Biochemist: This site on a bacterial methylated-DNA--protein-cysteine methyltransferase mixes small hydrophobic side chains with loop backbone and acidic groups. How does a 68-residue minibinder cover the greasy parts while satisfying the polar ones?

The target is: MNATFTDCYTSPLGLVQVSASCDAITAVTFVDHPPSKVNANALTTLAIDQLSEYFTGHRHAFTLPLEAAGTPFQKQVWQALLSIEYGSLASYSDIATEIGNPKAVRAVGAANGKNPIAIVVPCHRVIGKNGTLTGYAGGIDKKQQLLALEQRRT

The starting binder is: SRTPREIFLELADFYGQALLAMRALVARARRRNPDISAAEARRLIRRYARYLVREFRRSYRREVRRAQ

The two are predicted to dock like this:
Amino acid sequence: MNATFTDCYTSPLGLVQVSASCDAITAVTFVDHPPSKVNANALTTLAIDQLSEYFTGHRHAFTLPLEAAGTPFQKQVWQALLSIEYGSLASYSDIATEIGNPKAVRAVGAANGKNPIAIVVPCHRVIGKNGTLTGYAGGIDKKQQLLALEQRRT
Amino acid sequence: SRTPREIFLELADFYGQALLAMRALVARARRRNPDISAAEARRLIRRYARYLVREFRRSYRREVRRAQ
């Protein structure tokens, strides 16, 4: 079956919708309203369990198979984001260098903002040289809140 | 900093717990939905285990490199 599975998790920062195929997580998104119908599978359940642990400070890394739709360049960017540890930051320039295209800083920022799997692919951990928070898929407020959360845990 | 042996043991525990959690979730899903066959359940667990092995290797190489 190539059905899409969907569930929602009420986080301290708002409602989070999780989508999965039979094989991988495909989206994690802050939403204003729950889906009209929940259709969970083992992967959406696992993702919500891990997100709950993340928001309570008991998880700093995820073990979720991921499959984000996007261009080859976007996927390179999102893969590079996975190397940024909990509580750490990277610049857009750091990511551009890591993917072997150090001049593509603006394009990296655009790709970062189109990340379909928030939190798990940590686009909130990438900032501009002068602290610019542009390019975050969930909005600047969520980015700031996620960063603050990661700095408060021991 | 951590030795390679310490890194290996920490990661083995972390990914081992992940596999146990998935096995438990799959078992619970089968109790709730009898249309999920044993073969489908085994396939999912096998694919997830292969994913975890890839992630273990990737994490191990990264953490050893960072410790040097």

Structural biologist: We can compare each variant with the parent, the best design so far. Every structure and outcome here is a computed prediction, not a lab result.

Biochemist: Does the first trial, L44F with Y48L, improve, impair or maintain binding?

Structural biologist: It likely impairs it severely. In the parent's second helix, Leu44 grazes target Cys22 and Ala42, while Tyr48 lies against target Leu46 and Pro65 and hydrogen-bonds to Thr63, including its backbone. The variant cannot be placed reliably, and this trial alone cannot divide the blame.

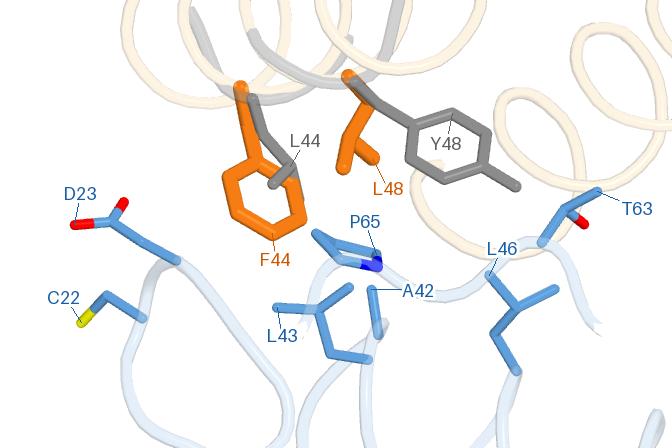
Y48L and L44F overlaid on the parent's pose, with old side chains gray, new ones orange and target residues, including Ala42, Leu46 and Thr63, blue. Each close-up shows one of several predicted models, with close polar atoms joined by dashes; the text follows the consensus of the predictions, so the two can differ.

Biochemist: Explain what L19F does to binding.

Structural biologist: It is predicted to impair it greatly. Leu19, in the binder's first helix, has no stable target contact, yet phenylalanine leaves no dependable docking arrangement. The contacts don't explain this; perhaps the larger ring disturbs the binder's own packing.

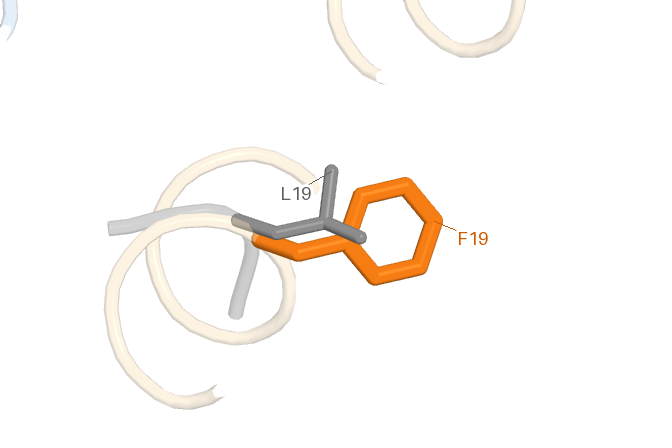
L19F overlaid on the parent's pose, with no target residue close enough to draw.

Biochemist: Summarise the consequence of R31A with R47K.

Structural biologist: Enhanced predicted binding, so both mutations enter the parent. Binder position 31 makes no lasting contact before or after, and Lys47 keeps arginine's packing and salt bridge with target Asp23. Binder Phe14 loses touch with target Ala61. None of that explains the gain or shows which mutation is responsible.

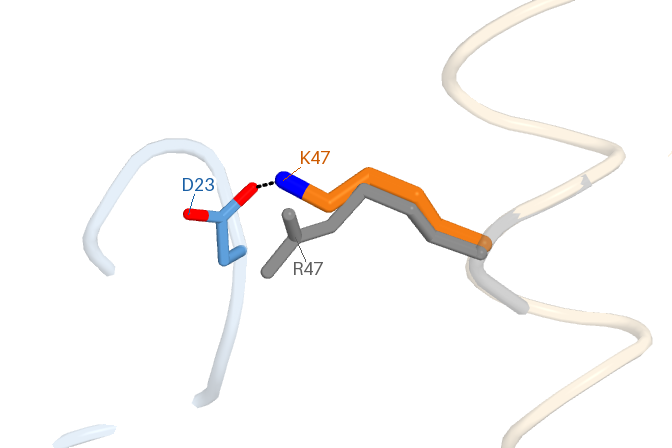
R47K beside target Asp23.

Biochemist: Is binding better after Y48L alone, or not?

Structural biologist: No, it's predicted to be far worse, with no trustworthy placement. Leucine is hydrophobic but lacks the ring and hydroxyl that let tyrosine cover target Leu46 and Pro65 while bonding to Thr63. This mutation could be enough to account for the first trial's result.

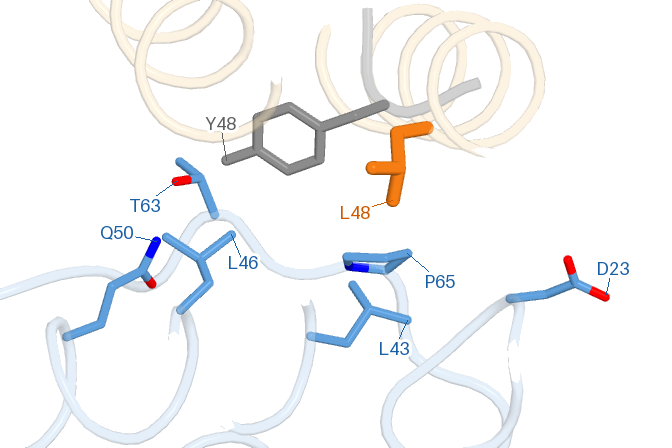
Y48L among target residues including Leu46, Thr63 and Pro65.

Biochemist: If I36Y goes into the binder, is the complex more or less stable?

Structural biologist: Much more stable in the prediction, and this becomes the parent. Position 36 lies in the loop between the binder's helices, where neither residue steadily touches the target at this stage. Binder Phe14 regains target Ala61, but that hardly explains so large a gain.

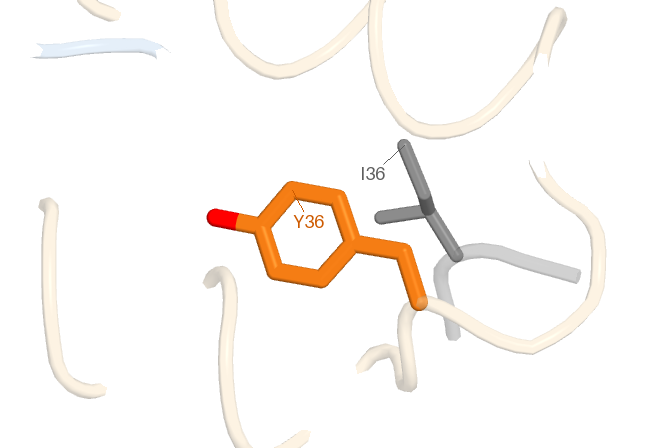
I36Y, with no target residue within drawing range.

Biochemist: Estimate the effect of Y48L on this new parent.

Structural biologist: Again, it likely impairs binding badly. Leu48 keeps none of tyrosine's contacts, and the binder shifts. Its Phe14 and Tyr15 leave target Thr63, while its Arg28 and Arg32 pair with target Asp49 and Asp7, and its Ala29 meets target Asn41. Those new salt bridges apparently cannot replace the hold around Thr63.

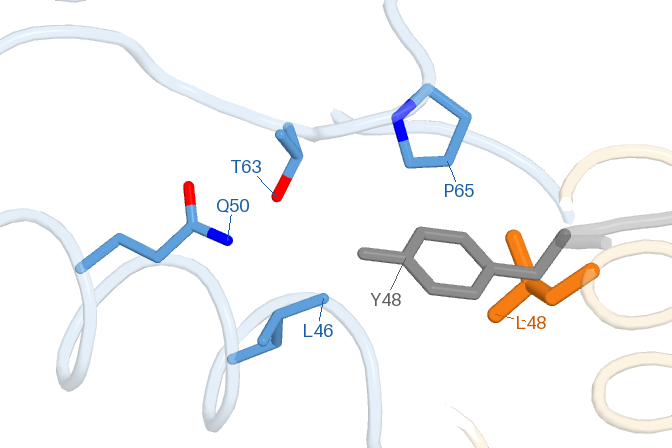
Y48L with target Leu46, Gln50, Thr63 and Pro65.

Biochemist: What does Y51I do?

Structural biologist: It sharply impairs modelled binding. Tyr51, on the binder's second helix, lies across target Thr63, Leu64 and Pro65 and hydrogen-bonds to the Leu64 backbone. With isoleucine, the docking becomes uncertain, plausibly because that side chain offers neither a broad face nor a hydroxyl.

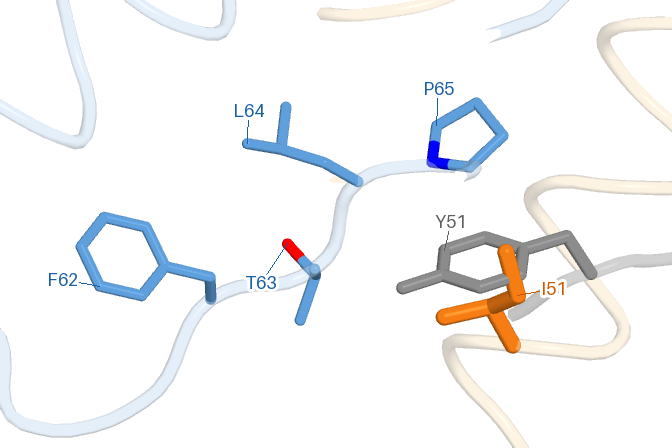
Y51I beside target Phe62, Thr63, Leu64 and Pro65.

Biochemist: And the consequence of Y48S?

Structural biologist: Greatly reduced predicted binding. Ser48 has no stable contact, and the binder shifts again, its Phe14 and Tyr15 leaving target Thr63. Binder Arg28, Ala29 and Asn33 pick up target Asp49, Asn41 and Asn39, respectively. Since both leucine and serine fare poorly, the position seems to need a hydroxyl together with the ring's reach and bulk.

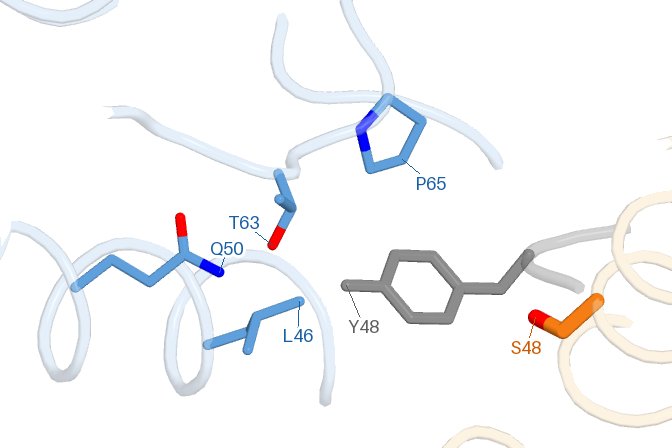
Y48S with target Leu46, Gln50, Thr63 and Pro65.

Biochemist: Is binding better after A24G?

Structural biologist: Better, yes, as predicted, and it is carried forward. Neither residue at this first-helix position holds the target. Elsewhere, binder Met22 gains packing against target Ala42, and binder Arg28 and Arg32 form salt bridges with target Asp49 and Asp7, this time without sacrificing the Thr63 contacts. Glycine usually destabilises helices, but here it may allow a small adjustment that brings those side chains within reach.

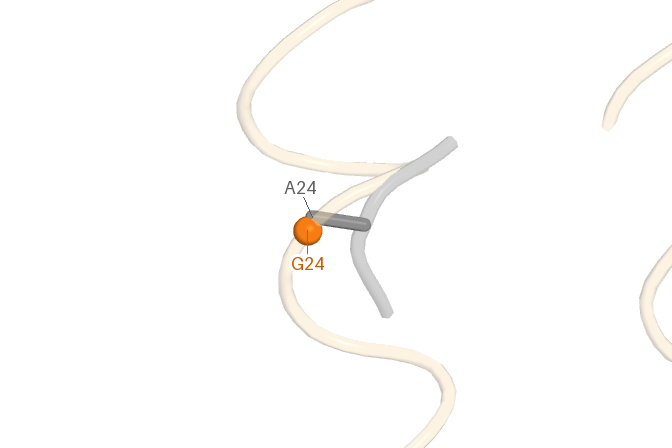
A24G, with no target residue near enough to show.

Biochemist: With K47Y, would the complex be more or less stable?

Structural biologist: About equally stable by prediction, so the parent keeps Lys47. Tyrosine gives up the salt bridge to target Asp23, still rests against that residue and adds contact with Pro65. The extra packing may offset the lost charge pair.

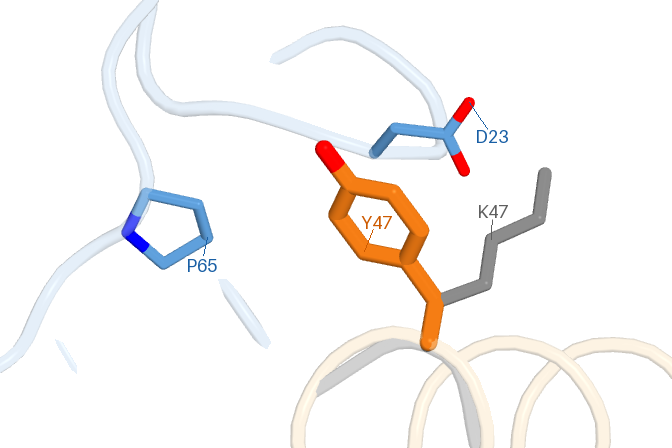
K47Y beside target Asp23 and Pro65.

Biochemist: Estimate whether R32H improves, impairs or maintains binding.

Structural biologist: It likely impairs it greatly. Arg32, at the end of the binder's first helix, lies against target Asp7 and Ala40 and forms a salt bridge with the aspartate. Histidine keeps neither partner, probably because it is shorter and mostly uncharged.

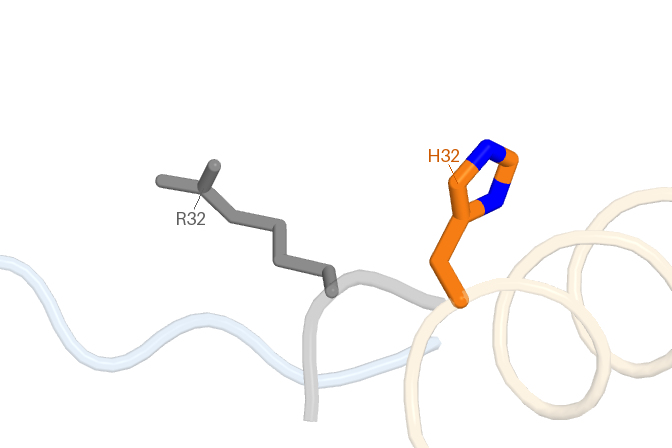
R32H with the parent overlaid on the new pose and no target residue in range.

Biochemist: Explain what A29V does.

Structural biologist: It impairs predicted binding. Ala29, in the binder's first helix, touches target Thr45, and valine reaches Asn41 and Ala42 as well. However, binder Met22 loses target Ala42, and binder Arg32 loses target Ala40. The branched side chain may gain its contacts by displacing its neighbours.

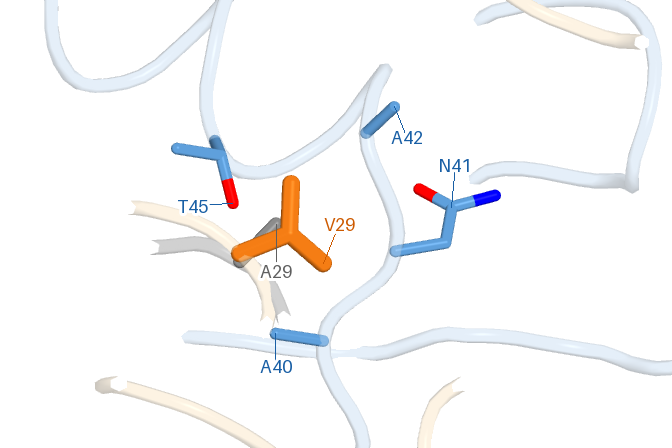
A29V among target Ala40, Asn41, Ala42 and Thr45.

Biochemist: Summarise Y36M for me.

Structural biologist: Strongly reduced binding is predicted. In the current parent, Tyr36 does reach the target, covering Asn41 and Ala42 and hydrogen-bonding to the Ala42 backbone. Methionine retains only Asn41. Binder Ala29 and Leu44 gain contacts, while binder Ala18, Met22 and Arg32 lose some packing. A flexible hydrophobic chain seems a poor substitute for a ring bearing a hydroxyl.

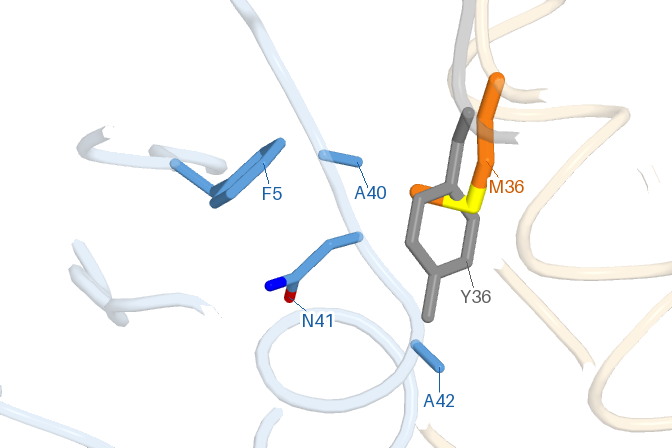
Y36M with target Phe5, Ala40, Asn41 and Ala42.

Biochemist: Is binding better after R32H with L44K, or not?

Structural biologist: No, it's expected to be far worse, and no reliable complex emerges. In the parent, Arg32 pairs with target Asp7, and Leu44 sits against target Ala42 and Leu43. Lysine would bring charge to that hydrophobic spot, but R32H is very damaging alone, so the cost of L44K is unknown.

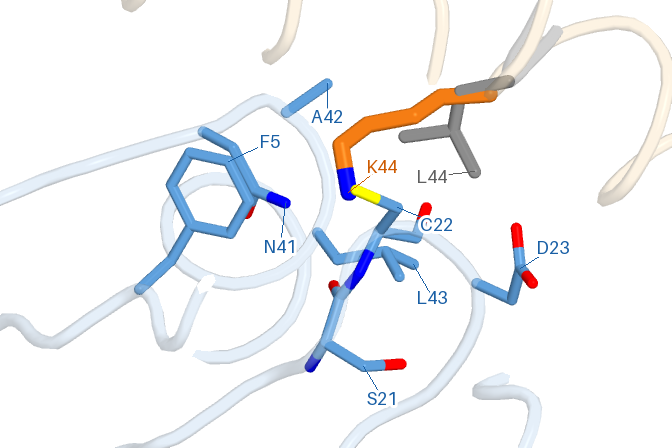
L44K overlaid on the parent's pose, near target residues including Cys22, Ala42 and Leu43.

Biochemist: If R28H and Y36S go in together, is the complex more or less stable?

Structural biologist: Much less stable, as modelled. His28 loses the salt bridge to target Asp49, and Ser36 loses tyrosine's hold on target Asn41 and Ala42. Binder Arg32 also loses its salt bridge, while binder Met22 moves from target Ala42 to Leu43. Either shortened side chain could contribute.

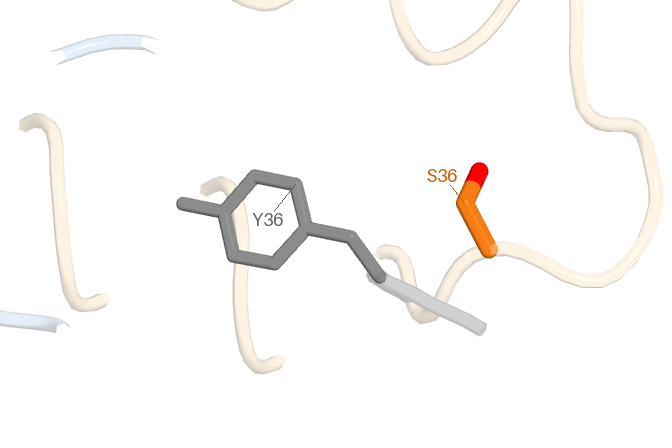
Y36S with the parent overlaid on the new pose and no target residue close enough to draw.

Biochemist: Does R43E improve, impair or maintain binding?

Structural biologist: It likely maintains it, and the parent stays. Arg43, on the binder's second helix, pairs with target Asp23 in the starting design but now only brushes Cys22. Glutamate makes no lasting contact, and binder Met22 gains target Leu46. Charge reversal is probably tolerated because the position has become peripheral.

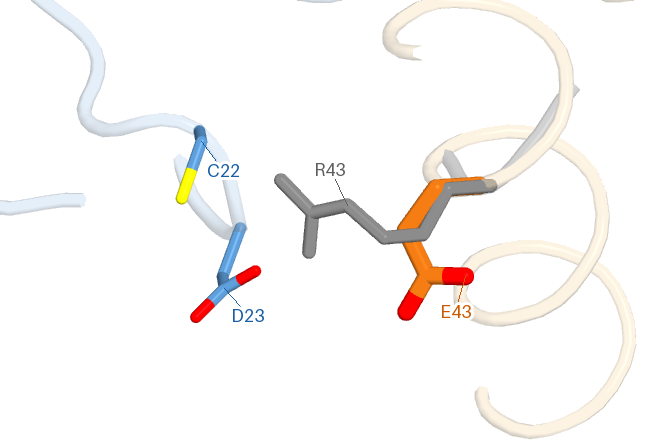
R43E near target Cys22 and Asp23.

Biochemist: What does Y51V do to binding?

Structural biologist: It is predicted to impair it severely, leaving the binder's placement unresolved. Like isoleucine, valine is branched near the backbone and has no hydroxyl. Presumably neither can span target Thr63 to Pro65 or replace the hydrogen bond to Leu64.

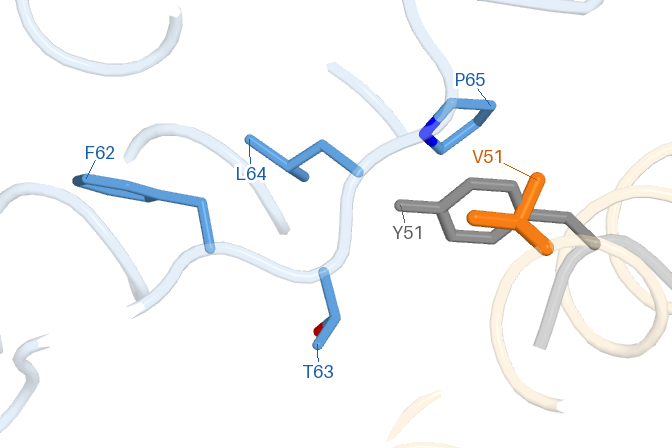
Y51V beside target Phe62, Thr63, Leu64 and Pro65.

Biochemist: Summarise the consequence of N33G.

Structural biologist: Reduced predicted binding. Asn33, in the binder's loop, hydrogen-bonds to target Asn39 and the backbone of Ala40, which it also rests against. Glycine keeps none of this. Binder Met22 loses target Ala42, and the salt bridges of binder Arg28 and Arg32 disappear, suggesting that the asparagine helps position this whole region.

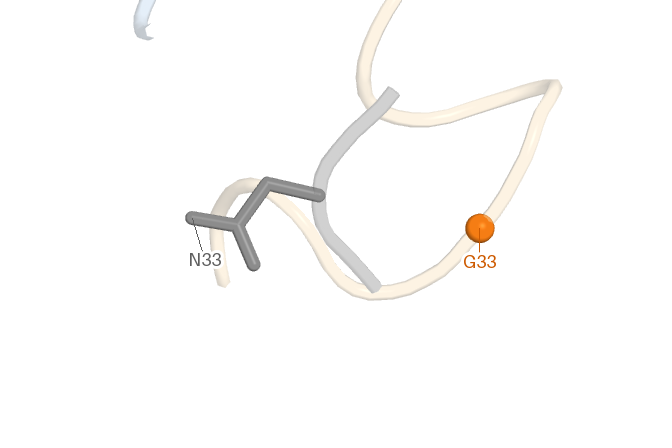
N33G with the parent overlaid on the new pose and no target residue in range.

Biochemist: Which design is best overall?

Structural biologist: The one carrying A24G, R31A, I36Y and R47K. Its predicted binding is far better than the start's, and its interface is modelled with confidence.

Its sequence is: SRTPREIFLELADFYGQALLAMRGLVARARARNPDYSAAEARRLIRKYARYLVREFRRSYRREVRRAQ

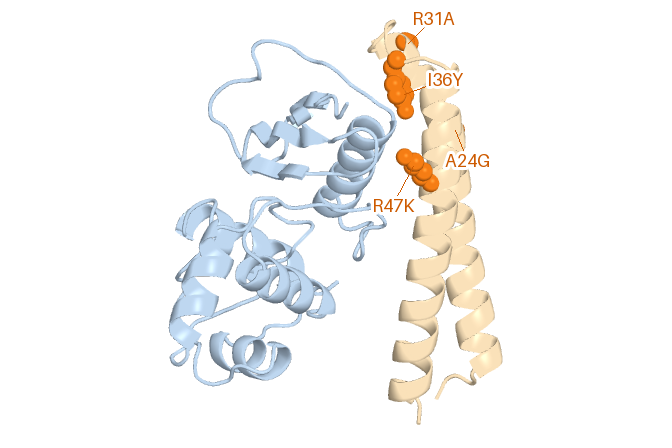
The final complex, with the target pale blue, the binder pale orange and side chains that differ from the start as orange spheres.

Biochemist: So what does this target want from a binder?

Structural biologist: The predictions favor tyrosines that pack while hydrogen-bonding to backbone: binder Tyr48 and Tyr51 at target Thr63 to Pro65, and binder Tyr36 at target Asn41 and Ala42. Around them, binder Phe14, Tyr15, Ala18 and Leu52 gather at target Thr63, while binder Met22, Leu25 and Leu44 cover the target helix from Ala42 to Leu46.

They also favor long positive side chains facing the acids, most clearly binder Arg32 at target Asp7, with less direct evidence for Arg28. In the binder, asparagine suits position 33 and small residues suit 24 and 29, whereas 43 and 47 tolerate the changes tried. They argue against shortening those three tyrosines or making them aliphatic, placing phenylalanine at 19, or adding bulk that costs neighbouring residues their contacts.